Substitutions in a minibinder against ERI1 exoribonuclease 3

The site on isoform 2 of ERI1 exoribonuclease 3 posed a problem of mixed chemistry. Its aromatic and aliphatic side chains lay among charged ones, so a binder had to cover greasy surface while leaving those charges paired or in water. All structures and binding effects described here were computed by a structure prediction model, and none was measured in a laboratory.

Target sequence: MFVMLQVPWLQSCANLVQIGAPLPLLGCLGQYFEVLGSMEVLAGQYGMEIIEFPILKLNGRTMEIESTFHMYVQPVVHPQLTPFCTELTGIIQAMVDGQPSLQQVLERVDEWMAKEGLLDPNVKSIFVTCGDWDLKVMLPGQCQYLGLPVADYFKQWINLKKAYSFAMGCWPKNGLLDMNKGLSLQHIGRPHSGIDDCKNIANIMKTLAYRGFIFKQTSKPF

Starting minibinder, 88 residues: GKIDIVQQVQILLFDVADDITMEMVDEILDIAKKRGLLNDESAAAVRKTMEIAVGPIPPGDTKDLGKEAIRLLKEGKSPKEAIEILYQ

The two are predicted to dock like this:
Amino acid sequence: MFVMLQVPWLQSCANLVQIGAPLPLLGCLGQYFEVLGSMEVLAGQYGMEIIEFPILKLNGRTMEIESTFHMYVQPVVHPQLTPFCTELTGIIQAMVDGQPSLQQVLERVDEWMAKEGLLDPNVKSIFVTCGDWDLKVMLPGQCQYLGLPVADYFKQWINLKKAYSFAMGCWPKNGLLDMNKGLSLQHIGRPHSGIDDCKNIANIMKTLAYRGFIFKQTSKPF
Amino acid sequence: GKIDIVQQVQILLFDVADDITMEMVDEILDIAKKRGLLNDESAAAVRKTMEIAVGPIPPGDTKDLGKEAIRLLKEGKSPKEAIEILYQ
Repeated sequence: MFVMLQVPWLQSCANLVQIGAPLPLLGCLGQYFEVLGSMEVLAGQYGMEIIEFPILKLNGRTMEIESTFHMYVQPVVHPQLTPFCTELTGIIQAMVDGQPSLQQVLERVDEWMAKEGLLDPNVKSIFVTCGDWDLKVMLPGQCQYLGLPVADYFKQWINLKKAYSFAMGCWPKNGLLDMNKGLSLQHIGRPHSGIDDCKNIANIMKTLAYRGFIFKQTSKPF
Repeated sequence: GKIDIVQQVQILLFDVADDITMEMVDEILDIAKKRGLLNDESAAAVRKTMEIAVGPIPPGDTKDLGKEAIRLLKEGKSPKEAIEILYQ
């Protein structure tokens, strides 16, 4: 299973400093983006299970990656990956066997967010995803199944496909591939790799920001 | 296995979720059931997740990916083959 999970956002994306041009200063608080790559899941009547959790900390002023969180997740409902999942994602059984559960990975994400200063109330950050699916459906669905809370920072995001379409005037039907093509960017790494998807998202965001685009939250509050 | 096929249908629907209506979801699920790819239980489970996933459609959208997914499945393509064709 391939699932493209993205995206954090800040309400004040309009505060993003445009690189290389004089603009009114955004306040002393930097804007950060948590670029969430694809999480892969296993199919079942209980929904899908996340097996990869990749996040980049992207500085909204410089558009440089400052930190990476990347963990694989032990599936519990269907511990054995399907051949289709492995073919699509490149994730083999040995990569998930013995890894922490989703609950433990989420605890590690929260610790990483704190360490990186992203939980400070004076720091603005938002997740960026390619699509709404991962934060609207997948993560909340698996958390509900497991009886886990969804952290507040996962409840708002920027869908990069929507941001791209506002900037470029066309809908990127094939996601990252269309966005890269439309921006004349070479695709980085393996399609459907969660960490490689993060790198492509960051590169697309950097390119749009250099063109003066200001990222805004696209998700509805919940 | 049958879990593998359900996963392929779920991924196909996820790939077009931004360009599809619930009527089109129901058409895909009906095709999948008639072809024996899903049963009533798995189709209902997939439908429940799609009710959450299908949201506002962007301006200028023609639902081309949803229509193409339907066409490919009517043609007899596997959900995996349809995913590959849509992703190029």

At the start, binder helix 1 lay against target A43, M48, F84 and L88, helix 3 met target W133, and binder loops reached target W171. Each candidate carried one substitution and was compared with the incumbent, the best design up to that point.

Q10F replaced a helix 1 glutamine that rested against target A43 and M48. For the binder in complex with the target, this was predicted to be an affinity-reducing change, and it was dropped. The variant could not be placed reliably, so a poor fit for the rigid ring was only a guess.

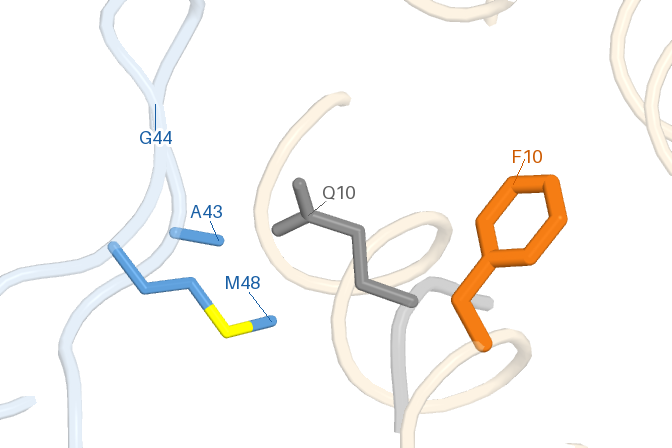
Q10F laid onto the incumbent's pose, with the old side chain gray, the new one orange, and target A43, G44 and M48 blue. Each close-up shows one of several predicted models, with close polar atoms joined by dashes; some don't hold up in repeat predictions, and the text doesn't count them.

G55Q added a side chain to a loop glycine that grazed target K136. Under G55Q, modelled binding was worse, and glycine stayed. No dependable pose emerged, though the loop may have needed glycine's backbone freedom.

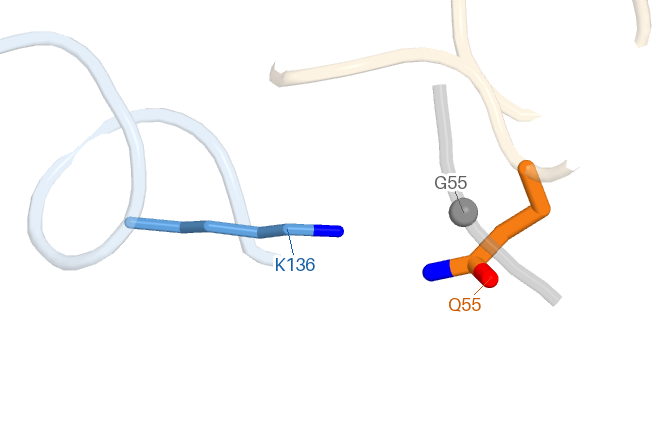
G55Q with target K136.

D61A removed the carboxylate from a loop residue with no lasting target contact. In this model, it appeared to leave the binder far better at binding the target, and the candidate became the incumbent. A61 lay against target W171, and as the pose shifted, binder I11 gained target M48 while binder I3 left target H78. A methyl group probably suited the indole better than a charge that was costly to strip of water.

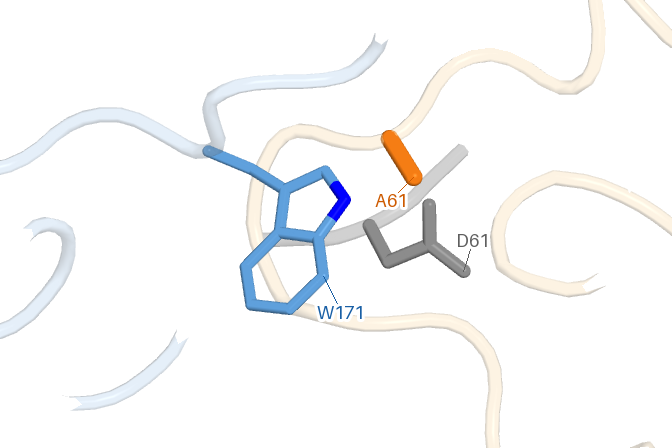
D61A with target W171.

M50P put proline into helix 3, where methionine had leaned on target W133. Had it been adopted, the target would have been held far more weakly, by prediction. The model found no trustworthy arrangement for the pair. Proline lacks the amide hydrogen a helix uses, so it plausibly distorted the backbone besides removing methionine's packing.

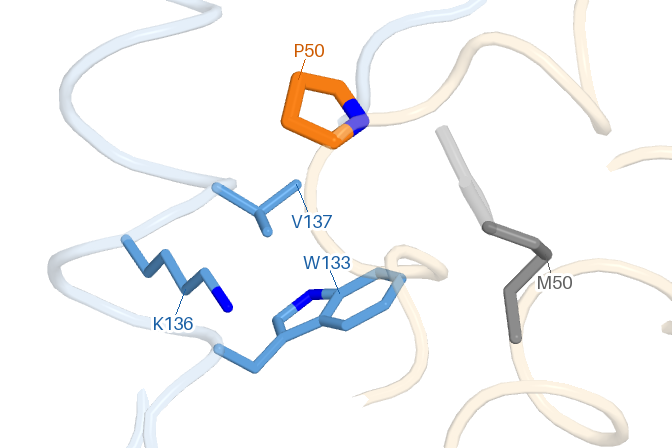
M50P laid onto the incumbent's pose, with target W133, K136 and V137.

K2V changed a loop lysine near the binder's N terminus that had no regular partner on the target. After K2V, the binder was predicted to hold on about as tightly as the incumbent, which stayed. Valine found no partner either, which likely explained the indifference.

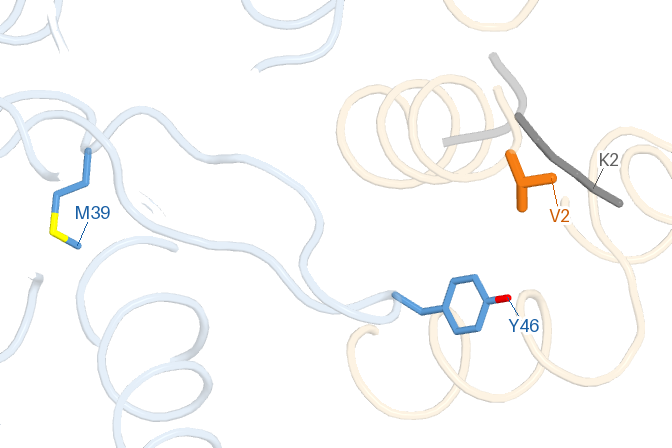
K2V with target M39 and Y46.

S42D placed an acid in helix 3, where serine sat against target Y46. It was computed to be affinity-neutral and was not kept. The pose moved and aspartate made no stable contact, suggesting that the serine contact was dispensable.

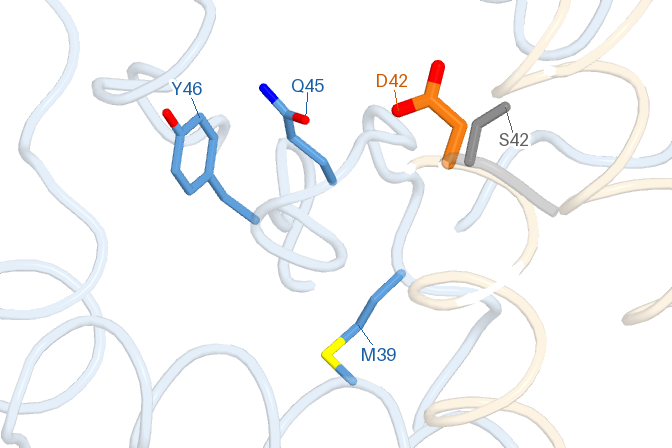
S42D with target M39, Q45 and Y46.

E41Y replaced the neighbouring glutamate, which only brushed target Y46. Under E41Y, predicted binding was worse, and the incumbent stood. The binder shifted, and tyrosine settled against nothing on the target. These contacts did not explain the loss.

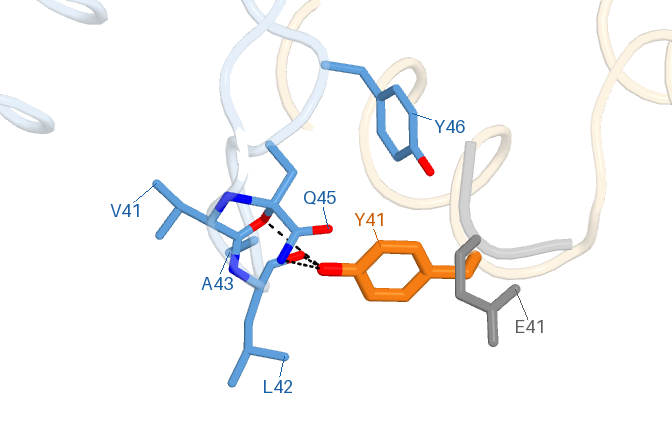
E41Y with target V41, L42, A43, Q45 and Y46.

Q7F altered a helix 1 glutamine that hydrogen-bonded to target T82 and touched target F84. In this model, it left the binder no better or worse at binding, and it was set aside. In a shifted pose, the ring met target M48, F84 and C85, while binder I11 lost target M48. New packing may have offset that loss and the missing hydrogen bond.

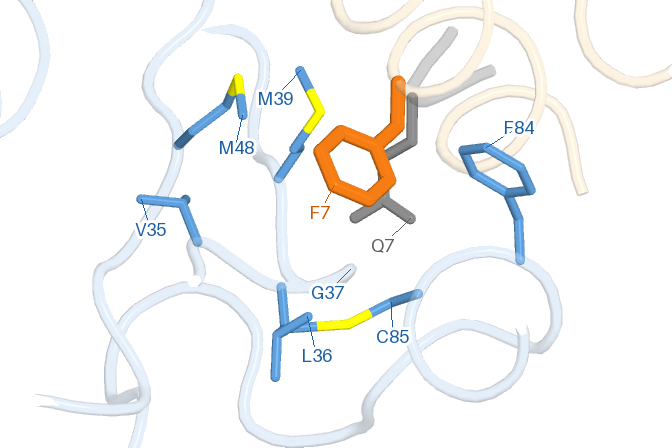
Q7F with target residues including M48, F84 and C85.

A45V enlarged a helix 3 alanine that lay against target Y46. Adopting it was expected to weaken the hold on the target, so alanine remained. Valine only skimmed target Q45, and the pose changed, bringing binder Q7 and Q10 onto target A43 and taking binder I11 off target M48. The branched side chain was perhaps too bulky to sit against the tyrosine.

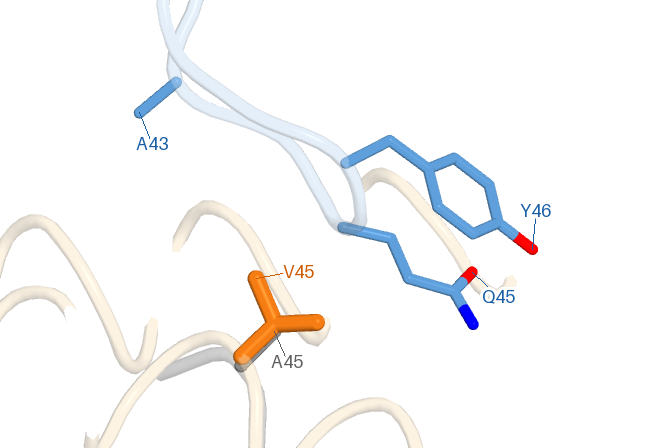
A45V with target A43, Q45 and Y46.

E41F put phenylalanine in place of the glutamate at the fringe of target Y46. Afterwards, the modelled binder held on about as tightly as the incumbent, which was retained. As with tyrosine, the pose shifted and the ring made no persistent contact. Losing the glutamate therefore seemed insufficient to explain the E41Y result, and any role for the hydroxyl remained unclear.

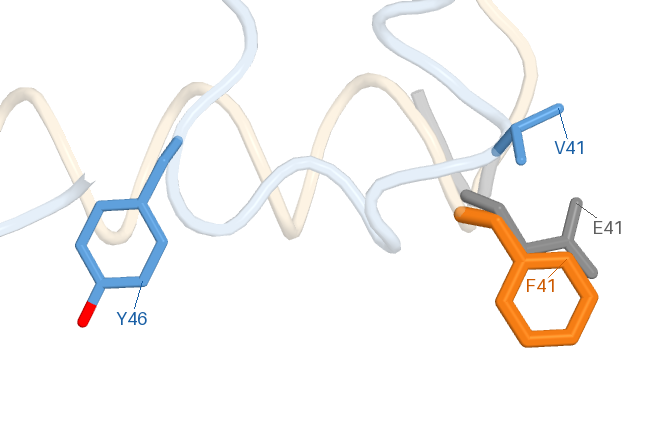
E41F with target V41 and Y46.

P59Y exchanged a loop proline in marginal contact with target W171. The substitution was predicted to be affinity-neutral and was not carried forward. Y59 formed a backbone hydrogen bond with target S165, whose benefit may have been cancelled by a less rigid loop.

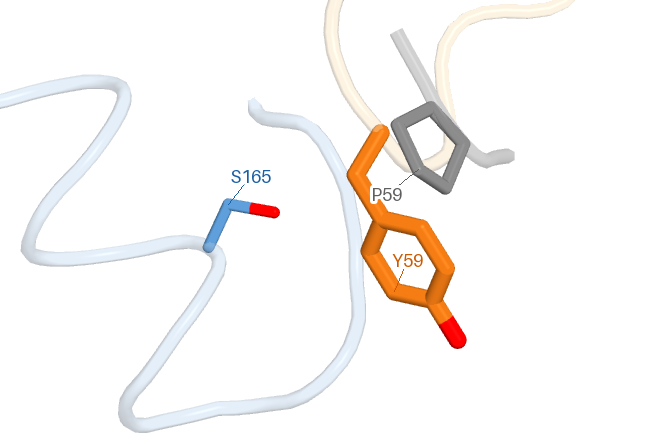
P59Y with target S165.

A53V added bulk to a helix 3 alanine resting on target W133. Under A53V, computed binding was worse, and the candidate was discarded. Valine kept that contact and also reached target V137, so lost packing was not the evident cause. Crowding, or valine's poorer fit to a helix, may have outweighed the addition.

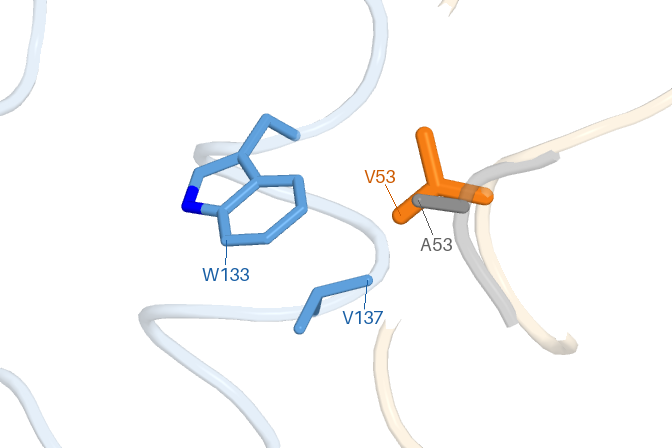
A53V with target W133 and V137.

F14R put a positive charge in helix 1, where phenylalanine had pressed on target W133. In this model, the binder appeared far better at binding, and F14R joined D61A in the incumbent. Arginine stayed against target W133 and formed a salt bridge with target E40. The pose shifted, with binder A53 gaining a backbone hydrogen bond to target K136 and binder Y87 leaving target H192. Arginine probably helped because it could both lie against an indole and pair with an acid.

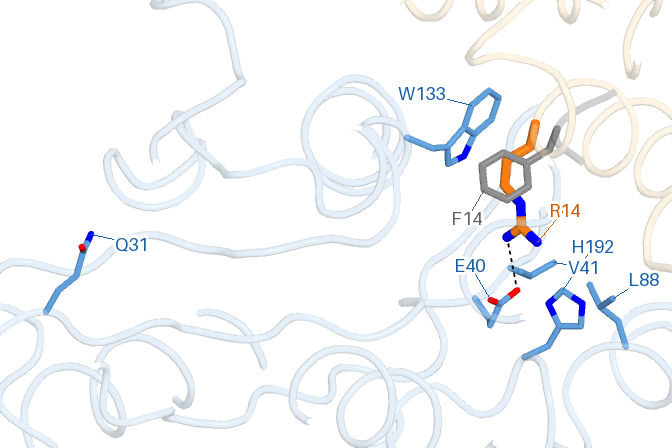
F14R with target residues including E40, W133 and H192.

Q7E introduced an acid where glutamine now touched target L42, T82 and F84 and hydrogen-bonded to T82. Had it been adopted, the predicted hold would have been about equally tight. Glutamate kept the T82 bond and added one to the backbone of target A43, while binder Y87 regained target H192 and binder I11 lost target M48. The cost of partly burying a charge may have absorbed the gains.

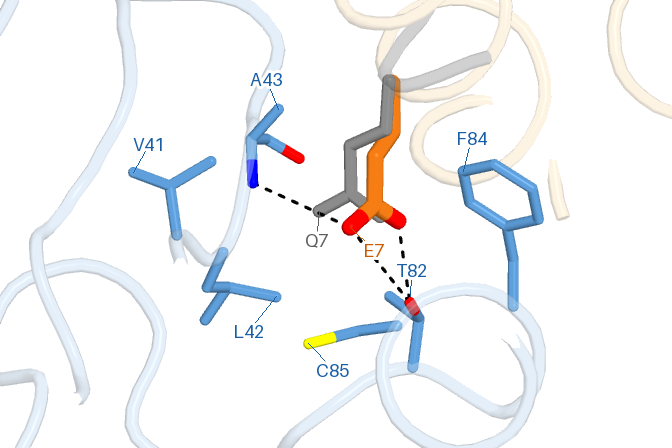
Q7E with target residues including L42, A43, T82 and F84.

D19H replaced a loop aspartate that lightly touched target W171. After D19H, the binder was predicted to hold on more tightly than the incumbent, and took its place. Histidine hydrogen-bonded to target W171 and lay against target K173. Binder D18 no longer sat close to the like-charged target D132, although binder A17 lost target W133 and binder A53 lost its bond to target K136. The new contacts and reduced repulsion plausibly outweighed those losses.

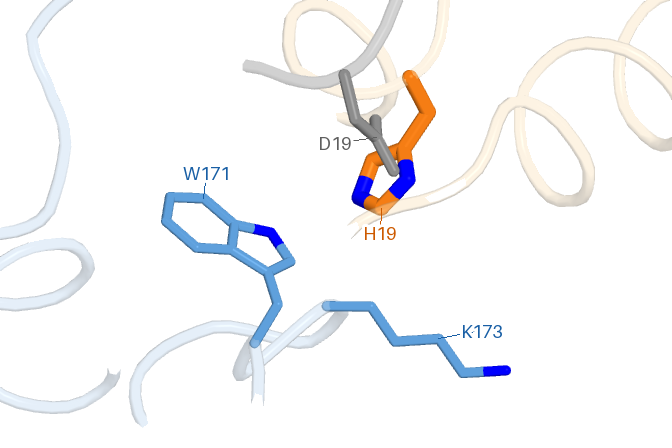
D19H with target W171 and K173.

D4V changed a helix 1 aspartate lying against target T82 and F84. In the modelled complex, this was an affinity-neutral change, and it was not kept. Valine touched the same residues, suggesting that the charge mattered little there.

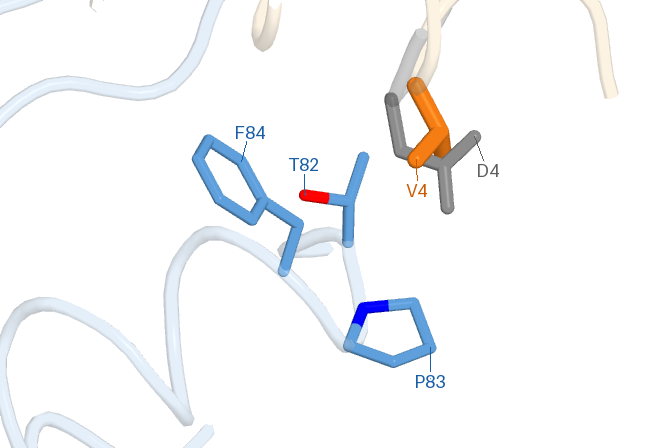
D4V with target T82, P83 and F84.

The best design overall carried F14R, D19H and D61A. It was predicted to bind far better than the start, and its interface was modelled with confidence.

Final sequence: GKIDIVQQVQILLRDVADHITMEMVDEILDIAKKRGLLNDESAAAVRKTMEIAVGPIPPGATKDLGKEAIRLLKEGKSPKEAIEILYQ

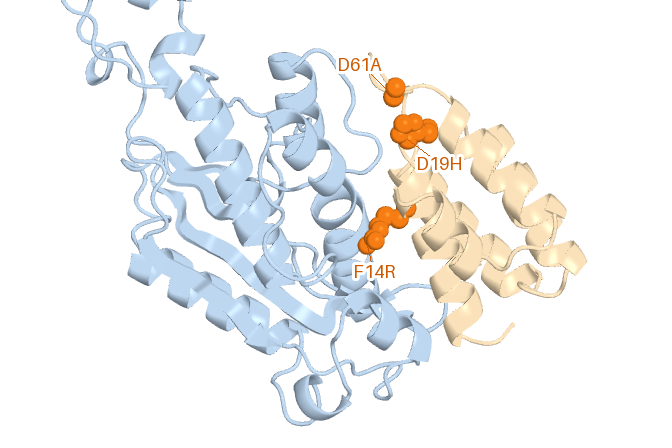
The whole final complex, with the target pale blue, the binder pale orange, and the side chains that differ from the start as orange spheres.

The predictions favored a binder built around the target's aromatic residues. Near target W171, they preferred alanine at binder position 61 and a hydrogen-bonding histidine at 19 over aspartates, while binder D18 kept a salt bridge with target K161. At target W133, they favored arginine at binder position 14, although its bridge to target E40 was not evident in the final complex, along with methionine at 50 and a small alanine at 53. Target Y46 likewise suited alanine at binder position 45. Target F84 was covered by binder Q8, I11, K80 and I83, which were never varied, and by positions 4 and 7, which tolerated both polar and nonpolar side chains. The binder substitutions to avoid, by these predictions, were proline at 50 above all, then valine at 45 or 53, phenylalanine at 10, tyrosine at 41 and glutamine in place of the loop glycine at 55.